A nanobody against an InsJ-like helix-turn-helix protein

The target is a protein containing an insertion element IS150 InsJ-like helix-turn-helix domain, and the sequence used may represent only one domain of it. The site is largely helical, combining aromatic and charged side chains with neighbouring loop and strand residues.

Target sequence: MPQARLPFFPEEIELINTYIGVQKKNGIIYYFNGMMPVFQHPEEDFSSFRLFTSQLVVNGNVKQVDIVRAFDVSPVSVKRWVKKYREKGAWAFFY

Starting design, a 113-residue nanobody: DVQLVESGGGLVQPGGSLRLSCAASESFFAPYGIAWYRQGPGEQRELVAVIDFEGDTKYADSVKGRFTISRDNAKNMVYLLMSNLRPEDTAVYYCNRRRRNPWGQGTQVTVSS

Modelled complex:
């Protein structure tokens, strides 16, 4: 089985928690689970941001407080996104 | 990273008002919040107000009802409108992402009779 040669985390990565990291590079936000890149979106794509961070919370990968800390967003906003995702699913952020 | 520069401080009498400005060196249209902090003489820096990219706000209890944080995305500005000022509001005020260093120069607010 081939093994990818990836760094643990790139330099200047910000941790959402012990396992999930985020990096902004060239106007793109990249998300990592350990060594694995798992998602990316343009920094101005707030719909993808709300969707993916809500998925991370709902799937149990991070706590809401972790998103608040990593992005300096209000807890009220995170609660609202997570509730919207739970109730209406992914397409609620785009339509 | 965006640079944030504070302005608008000054000397004001108790009960007066000031509007502080936080100018961004480039667009900050990203999913990151901006906050105002203050540091009084011999005190630790404390959070005053936060506004996130959705416009939702949070305030320290000591300033609720007197201070209003707002943003103007077209101008890359965040504001702190301070009303009914008290001597205990005297401090150097800073704007920043709440978890970032380095800090800017800050802007001095002095409330004195």
């Amino acid at each position: 089985m081939p093994q990818a040669r990836l760094p643990f985390f790139p330099e200047e990565i910000e941790l959402i928690n012990t396992y999930i990291g985020v990096q902004k590079k060239n106007g793109i936000i990249y998300y990592f689970n350990g060594m694995m890149p798992v998602f990316q979106h343009p920094e101005e794509d707030f719909s993808s941001f709300r969707l993916f961070t809500s998925q991370l919370v709902v799937n149990g990968n991070v706590k809401q407080v972790d998103i608040v800390r990593a992005f300096d967003v209000s807890p009220v906003s995170v609660k609202r996104w997570v509730k919207k995702y739970r109730e209406k699913g992914a397409w609620a952020f785009f339509y | 990273d965006v640079q944030l520069v504070e302005s608008g401080g000054g000397l004001v009498q108790p009960g007066g008002s000031l509007r502080l400005s936080c100018a961004a060196s480039e667009s900050f249209f990203a999913p990151y919040g901006i906050a105002w902090y203050r540091q009084g003489p011999g005190e630790q820096r404390e959070l005053v107000a936060v506004i996130d990219f959705e416009g939702d706000t949070k305030y320290a209890d000591s300033v609720k009802g007197r201070f209003t944080i707002s943003r103007d995305n077209a101008k890359n500005m965040v504001y702190l409108l301070m009303s009914n000022l008290r001597p205990e509001d005297t401090a150097v005020y800073y704007c920043n992402r709440r978890r970032r260093n380095p800090w800017g120069q800050g802007t001095q607010v002095t409330v004195s009779s």

Numbering runs sequentially along each chain and follows no antibody scheme. At the outset, the binder's CDR1 loop lies against target Ile29, Glu43, Phe49 and Phe71. CDR2 meets target Phe46, Phe49, Val73 and Trp81, along with Arg50, Ser74, Ser77 and Arg80, while CDR3 reaches target Glu14 and Asp72.

All structures and effects described here are computed predictions, with no experimental confirmation. Each round makes one replacement in the parent sequence, meaning the best design so far.

Round 1. Carrying glycine 33 to lysine, the binder is predicted to bind less well than the parent sequence. Gly33 of CDR1 forms backbone-to-backbone hydrogen bonds with target Phe71 and Asp72, whereas the lysine variant cannot be placed reliably. So close an approach between main chains probably leaves little room for a side chain. Glycine stays.

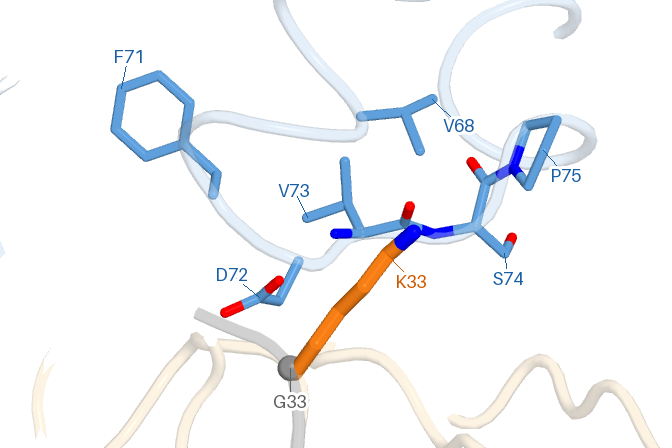
Glycine 33 to lysine, laid onto the parent's pose near target Phe71, Asp72 and Val73, with the old side chain gray, the new one orange and target residues blue. The close-ups each come from a single predicted structure, whose polar contacts are dashed; the discussion ignores those that don't recur across predictions.

Round 2. The predicted effect of tyrosine 32 to methionine is, in a word, detrimental. The binder's Tyr32 rests against target Phe71, and with methionine no dependable complex emerges. A flexible thioether may be a poor substitute for a flat ring beside another aromatic residue. The replacement is dropped.

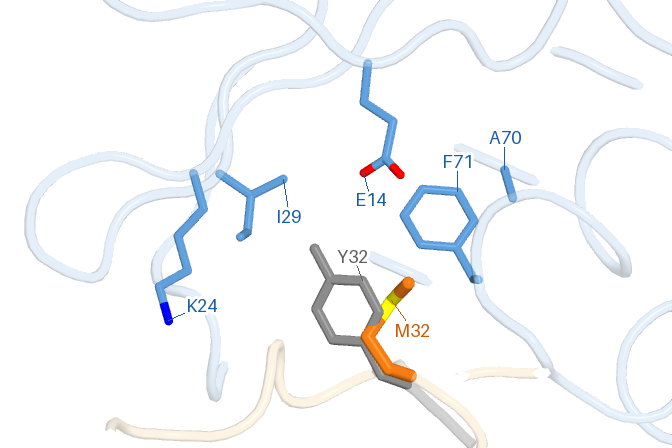
Tyrosine 32 to methionine, with target Ile29, Ala70 and Phe71.

Round 3. After glycine 33 to serine, computed affinity for the target is reduced. The binder's position becomes uncertain, and with it the backbone pairing to target Phe71 and Asp72. Since serine is small, the inference is that even modest bulk, or the loss of glycine's backbone freedom, is costly here. Glycine is kept.

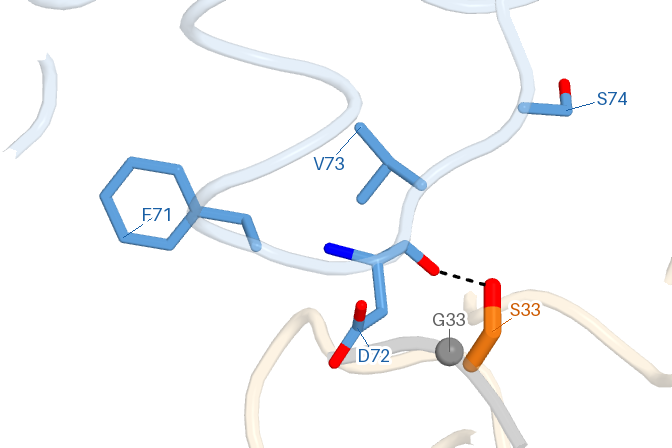
Glycine 33 to serine, beside target Phe71 through Ser74.

Round 4. Evaluated for its effect on modelled binding, phenylalanine 53 to tryptophan is unfavorable. Phe53 of CDR2 sits among target Phe46, Phe49, Arg50, Val73 and Trp81, but the tryptophan variant finds no convincing fit. The indole is plausibly too large for this mostly hydrophobic recess, and the parent sequence stands.

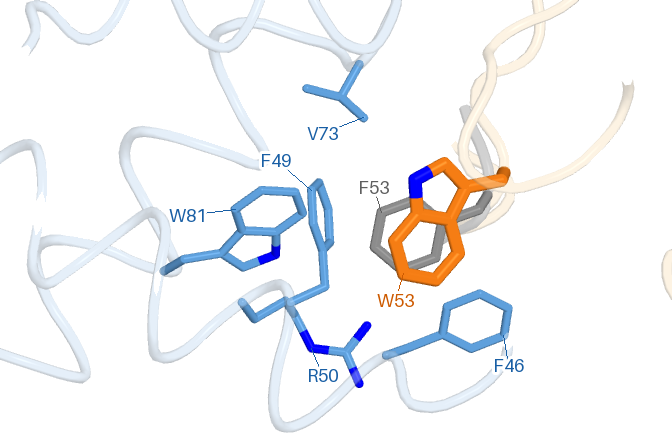
Phenylalanine 53 to tryptophan, among target Phe46, Phe49 and Trp81.

Round 5. With phenylalanine 28 changed to tyrosine, the binder is improved in predicted binding. Phe28 of CDR1 has no lasting contact with the target, whereas the backbones of Tyr28 and nearby Ala30 now hydrogen-bond to target Lys24. Binder Asp56 also gains a bond to target Ser74, although Gly33 loses its bond to target Asp72 and binder Arg97 nears the like charge of Lys24. The new hydroxyl has no evident partner, so the benefit may lie in how the loop settles. Tyr28 is carried forward.

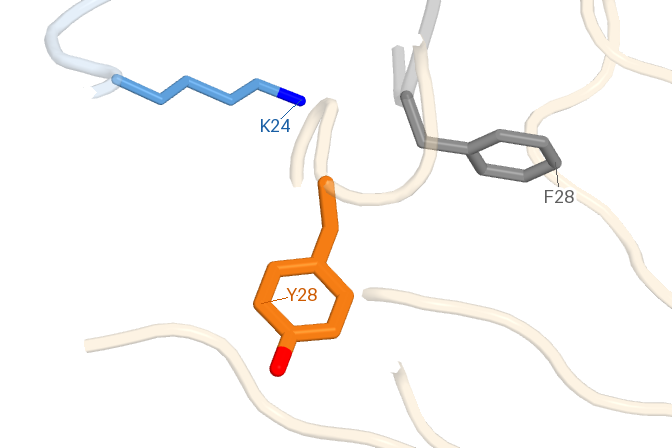
Phenylalanine 28 to tyrosine near target Lys24, with the old binder laid onto the new pose.

Round 6. Aspartate 52 to asparagine can be summed up as far worse for expected binding. Asp52 of CDR2 touches target Val73 and hydrogen-bonds to the backbone and side chain of target Ser74. The asparagine variant has no trustworthy placement. As the residues are nearly the same size, the charged, hydrogen-bond-accepting carboxylate appears to be what matters. Aspartate remains.

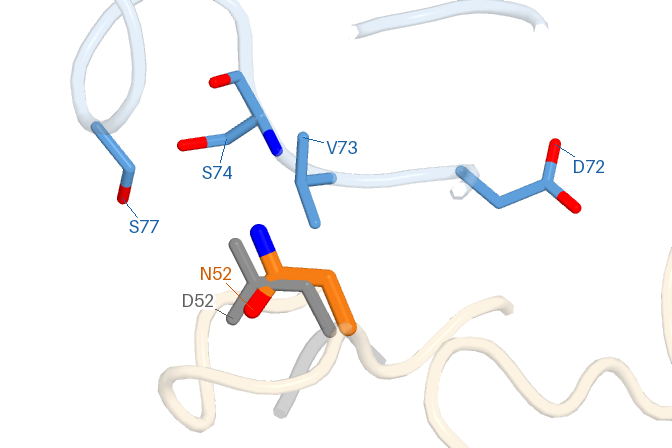
Aspartate 52 to asparagine, laid onto the parent's pose by target Val73, Ser74 and Ser77.

Round 7. Following arginine 98 to proline, predicted affinity is improved. Arg98 of CDR3 lies against target Asp72 and forms a salt bridge with it, while Pro98 keeps the contact without the charge. Binder Arg97 also ceases to sit close to target Lys24. Relief of that repulsion, or a stiffer loop, may outweigh the lost ion pair. Pro98 joins the parent sequence.

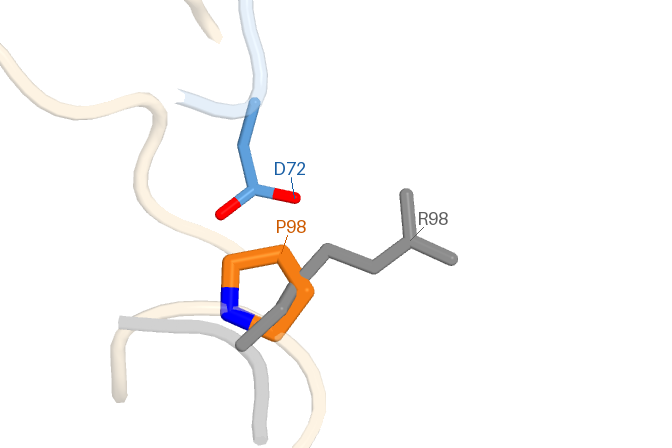
Arginine 98 to proline, next to target Asp72.

Round 8. When arginine 97 to tryptophan is evaluated, the call on predicted binding is strongly unfavorable. The binder's Arg97 makes a salt bridge with target Glu14, which a neutral indole cannot reproduce, and the variant settles into no clear arrangement. Lost charge, added bulk or both could be responsible. Arginine is retained.

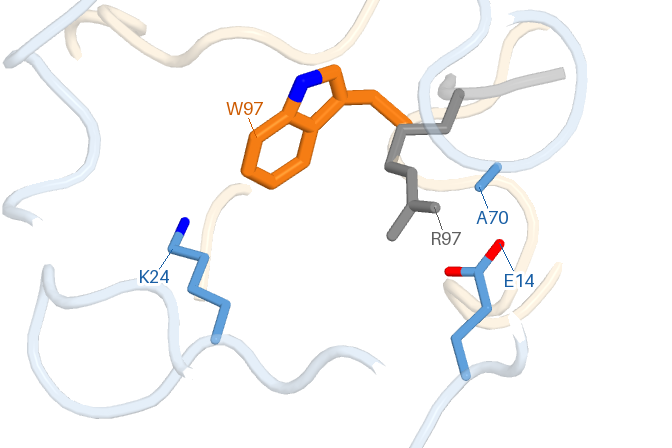
Arginine 97 to tryptophan, with target Glu14, Lys24 and Ala70.

Round 9. Carrying aspartate 52 to serine, the binder is greatly impaired in modelled binding. In the parent sequence, Asp52 contacts target Val73 and hydrogen-bonds to target Ser74 and Ser77. With serine the complex is poorly defined. Like asparagine, serine is polar but neutral, which strengthens the inference that this spot calls for a carboxylate. The variant is set aside.

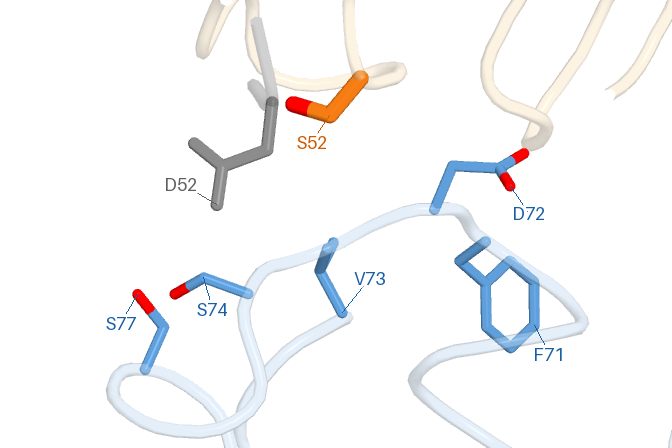
Aspartate 52 to serine, facing target Val73, Ser74 and Ser77.

Round 10. For glutamate 54 to histidine, the one-word prediction is worse. Glu54 of CDR2 forms salt bridges with target Arg50 and Arg80 and a hydrogen bond with Trp81. His54 instead leans on target Phe46, Phe49 and Trp81, and the binder shifts, gaining some contacts but losing CDR1 hydrogen bonds to target Lys24 and Glu43. Aromatic packing apparently does not repay the lost polar interactions, and glutamate stays.

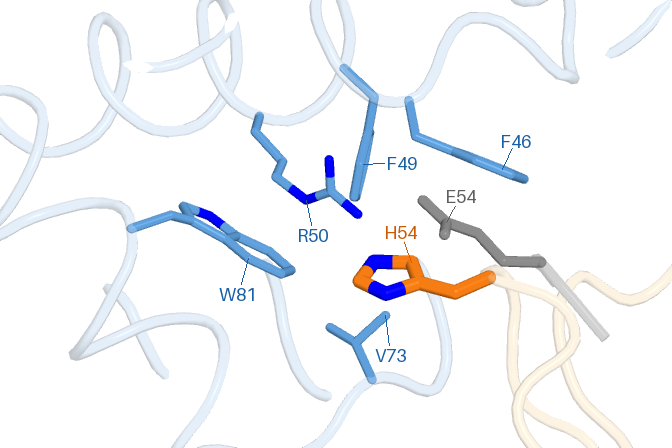
Glutamate 54 to histidine among target Phe46, Phe49, Arg50 and Trp81, with the old binder laid onto the new pose.

Round 11. After phenylalanine 53 to isoleucine, expected affinity rises. Ile53 keeps the contacts with target Phe46, Phe49 and Trp81 and gives up those with Arg50 and Val73, while the binder's framework residue Asn73 comes to rest on target Phe46. Taken with the tryptophan result, this suggests that a more compact hydrophobic side chain lets the binder sit closer. Ile53 is adopted.

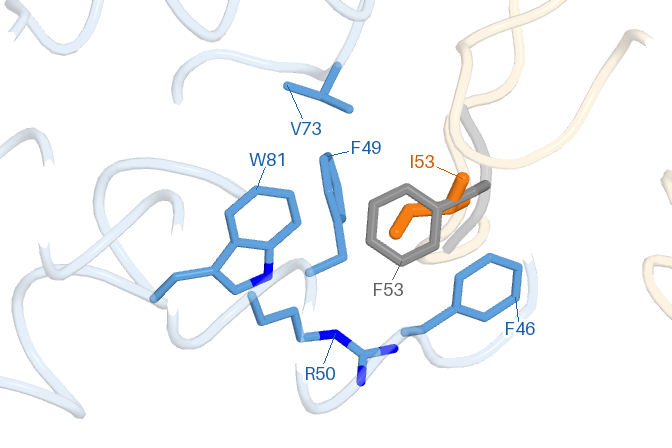
Phenylalanine 53 to isoleucine, with target Phe46, Phe49, Arg50, Val73 and Trp81.

Round 12. Assessed for computed binding, alanine 30 to lysine is highly unfavorable. Lys30 preserves alanine's backbone bond to target Lys24 and its contact with Phe46, and it reaches target Glu43 and Glu44 without forming a salt bridge. Despite new hydrogen bonds elsewhere, those from binder Ser27 to Glu43 and Tyr28 to Lys24 disappear, Ile53 leaves target Trp81, and binder Glu26 approaches the like-charged Glu43. The long side chain seems to disturb CDR1, and alanine is kept.

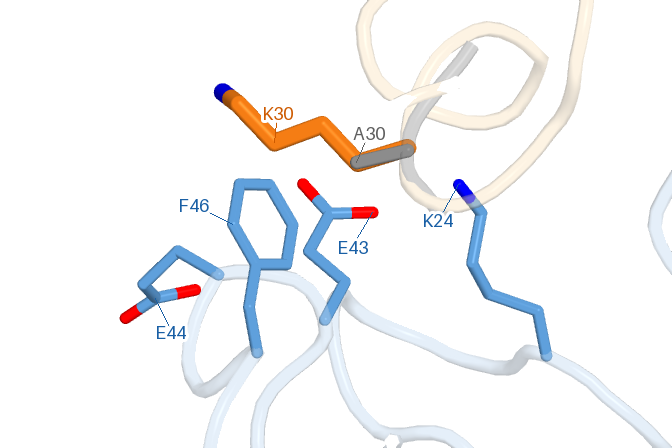
Alanine 30 to lysine, near target Lys24, Glu43, Glu44 and Phe46.

Round 13. With tyrosine 32 changed to isoleucine, the binder is predicted to bind far less well than the parent sequence. Tyrosine lies against target Phe71, while the isoleucine variant yields no credible complex. Neither methionine nor isoleucine stands in for it, so hydrophobicity alone seems insufficient. Tyr32 remains.

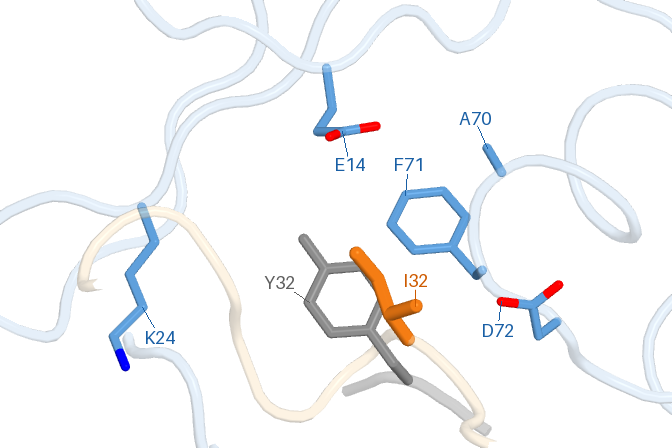
Tyrosine 32 to isoleucine, beside target Ala70, Phe71 and Asp72.

Round 14. Glutamate 54 to aspartate is, in a word, better for predicted binding. In the current parent sequence, Glu54 lies along target Arg50, Ser77 and Trp81, with a salt bridge to Arg50 and a hydrogen bond to Trp81. Asp54 keeps those polar links, leaves Ser77 and adds a salt bridge to target Arg80, a pairing glutamate shows in earlier designs. The shorter chain may now hold the charge better between the arginines. Asp54 is carried forward.

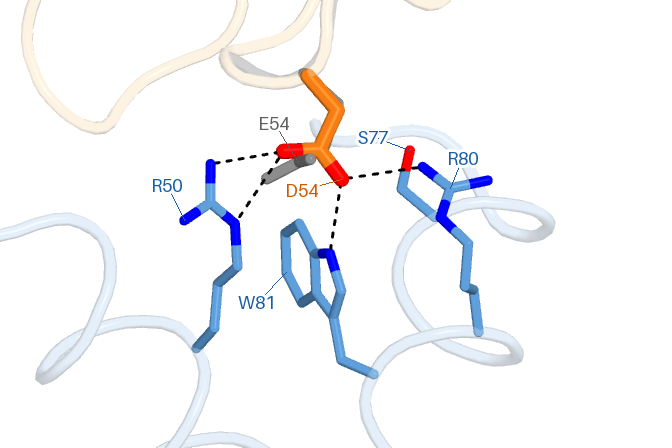
Glutamate 54 to aspartate, with target Arg50, Ser77, Arg80 and Trp81.

Round 15. Following glycine 33 to phenylalanine, modelled affinity falls sharply. The backbone of Gly33 bonds to that of target Phe71, and the variant cannot be positioned with any certainty. Charged, small and aromatic replacements all fare worse, consistent with a lack of space for any side chain. The parent sequence is unchanged.

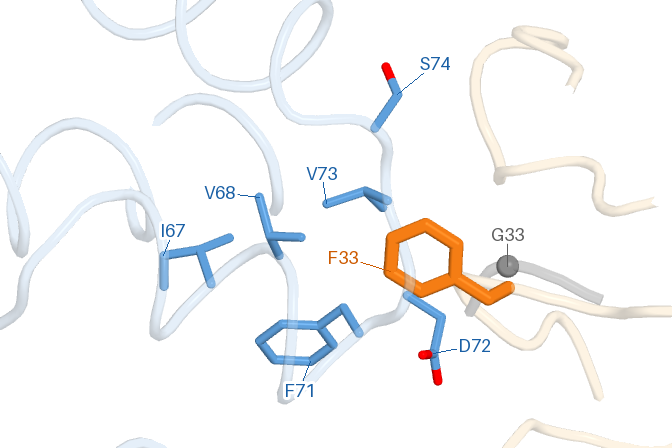
Glycine 33 to phenylalanine, laid onto the parent's pose near target Ile67, Val68 and Phe71.

Round 16. On evaluation of proline 31 to isoleucine, the binding prediction is very unfavorable. Ile31 touches the same target residues as proline, namely Ile29, Phe46, Phe49 and Phe71, so its own contacts do not explain the result. However, binder Tyr28 and Ala30 lose their backbone bonds to target Lys24, suggesting that the proline ring holds CDR1 in shape. Proline stays.

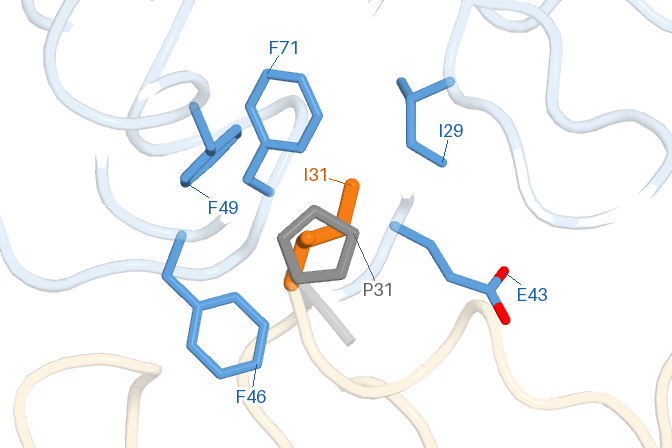
Proline 31 to isoleucine, among target Ile29, Phe46, Phe49 and Phe71.

Round 17. Carrying proline 31 to leucine, the binder is severely impaired in computed binding. Leu31 still meets target Ile29, Phe46 and Phe49 but parts from Phe71. Binder Tyr28 and Gly33 find new contacts, yet the backbone bonds from Tyr28 and Ala30 to target Lys24 vanish again. The repeated loss supports a conformational role for Pro31, which is retained.

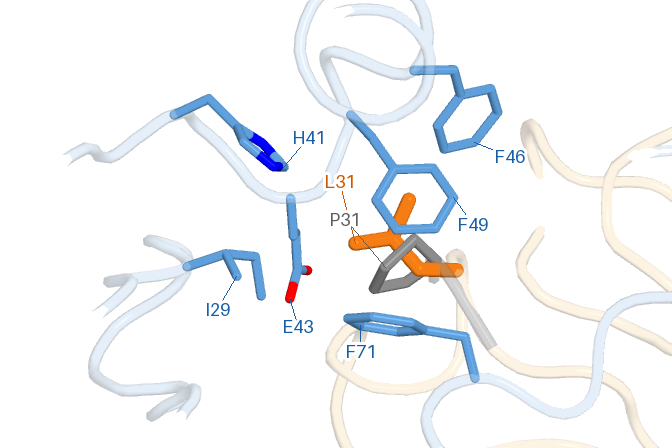
Proline 31 to leucine, with target Ile29, Glu43, Phe46, Phe49 and Phe71.

Round 18. Tyrosine 28 to arginine sums up as worse for predicted binding. Arg28 keeps the backbone bond to target Lys24, and binder Arg97 gains links to target Ala70 and Asp72, but Pro31 loses touch with target Phe46. Looser CDR1 packing may be the cost, though the contacts give no clear explanation. Tyrosine is kept.

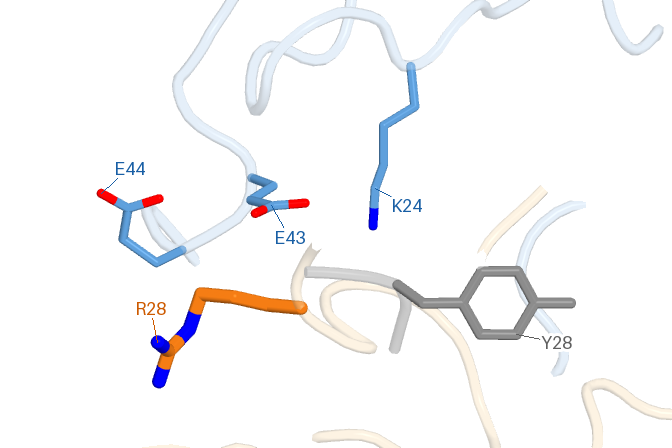
Tyrosine 28 to arginine, near target Lys24, Glu43 and Glu44.

The best design overall is that of round 14, which combines phenylalanine 28 to tyrosine, phenylalanine 53 to isoleucine, glutamate 54 to aspartate and arginine 98 to proline. It is predicted to bind far better than the starting design, and its interface is modelled with confidence.

Final sequence: DVQLVESGGGLVQPGGSLRLSCAASESYFAPYGIAWYRQGPGEQRELVAVIDIDGDTKYADSVKGRFTISRDNAKNMVYLLMSNLRPEDTAVYYCNRPRRNPWGQGTQVTVSS

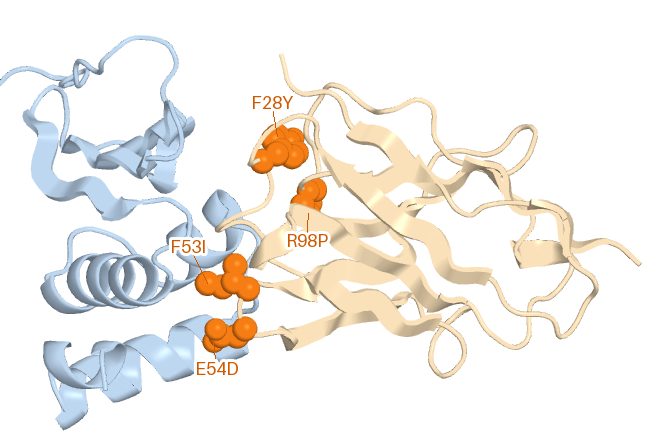
The whole final complex, with the target pale blue, the binder pale orange and the side chains that differ from the start as orange spheres.

In CDR1, the predictions favor a loop that fits the target's hydrophobic surface while offering its backbone to target Lys24 and Phe71. That means tyrosine at binder position 28, a small alanine at 30, proline at 31, tyrosine at 32 and glycine at 33. In CDR2, they favor a compact hydrophobic residue between acidic ones: Asp52 toward target Ser74 and Ser77, Ile53 against target Phe46, Phe49 and Trp81, and Asp54 paired with target Arg50 and Arg80. In CDR3, they favor Arg97 facing target Glu14 and proline at 98. Binder Arg99 and Arg100, neither of which is varied, form further salt bridges with target Asp72 and Glu14 respectively.

The same predictions advise against adding a side chain at binder position 33, enlarging 30 or 53, exchanging the rings at 31 and 32 for open chains, and removing the charge at 52, 54 or 97.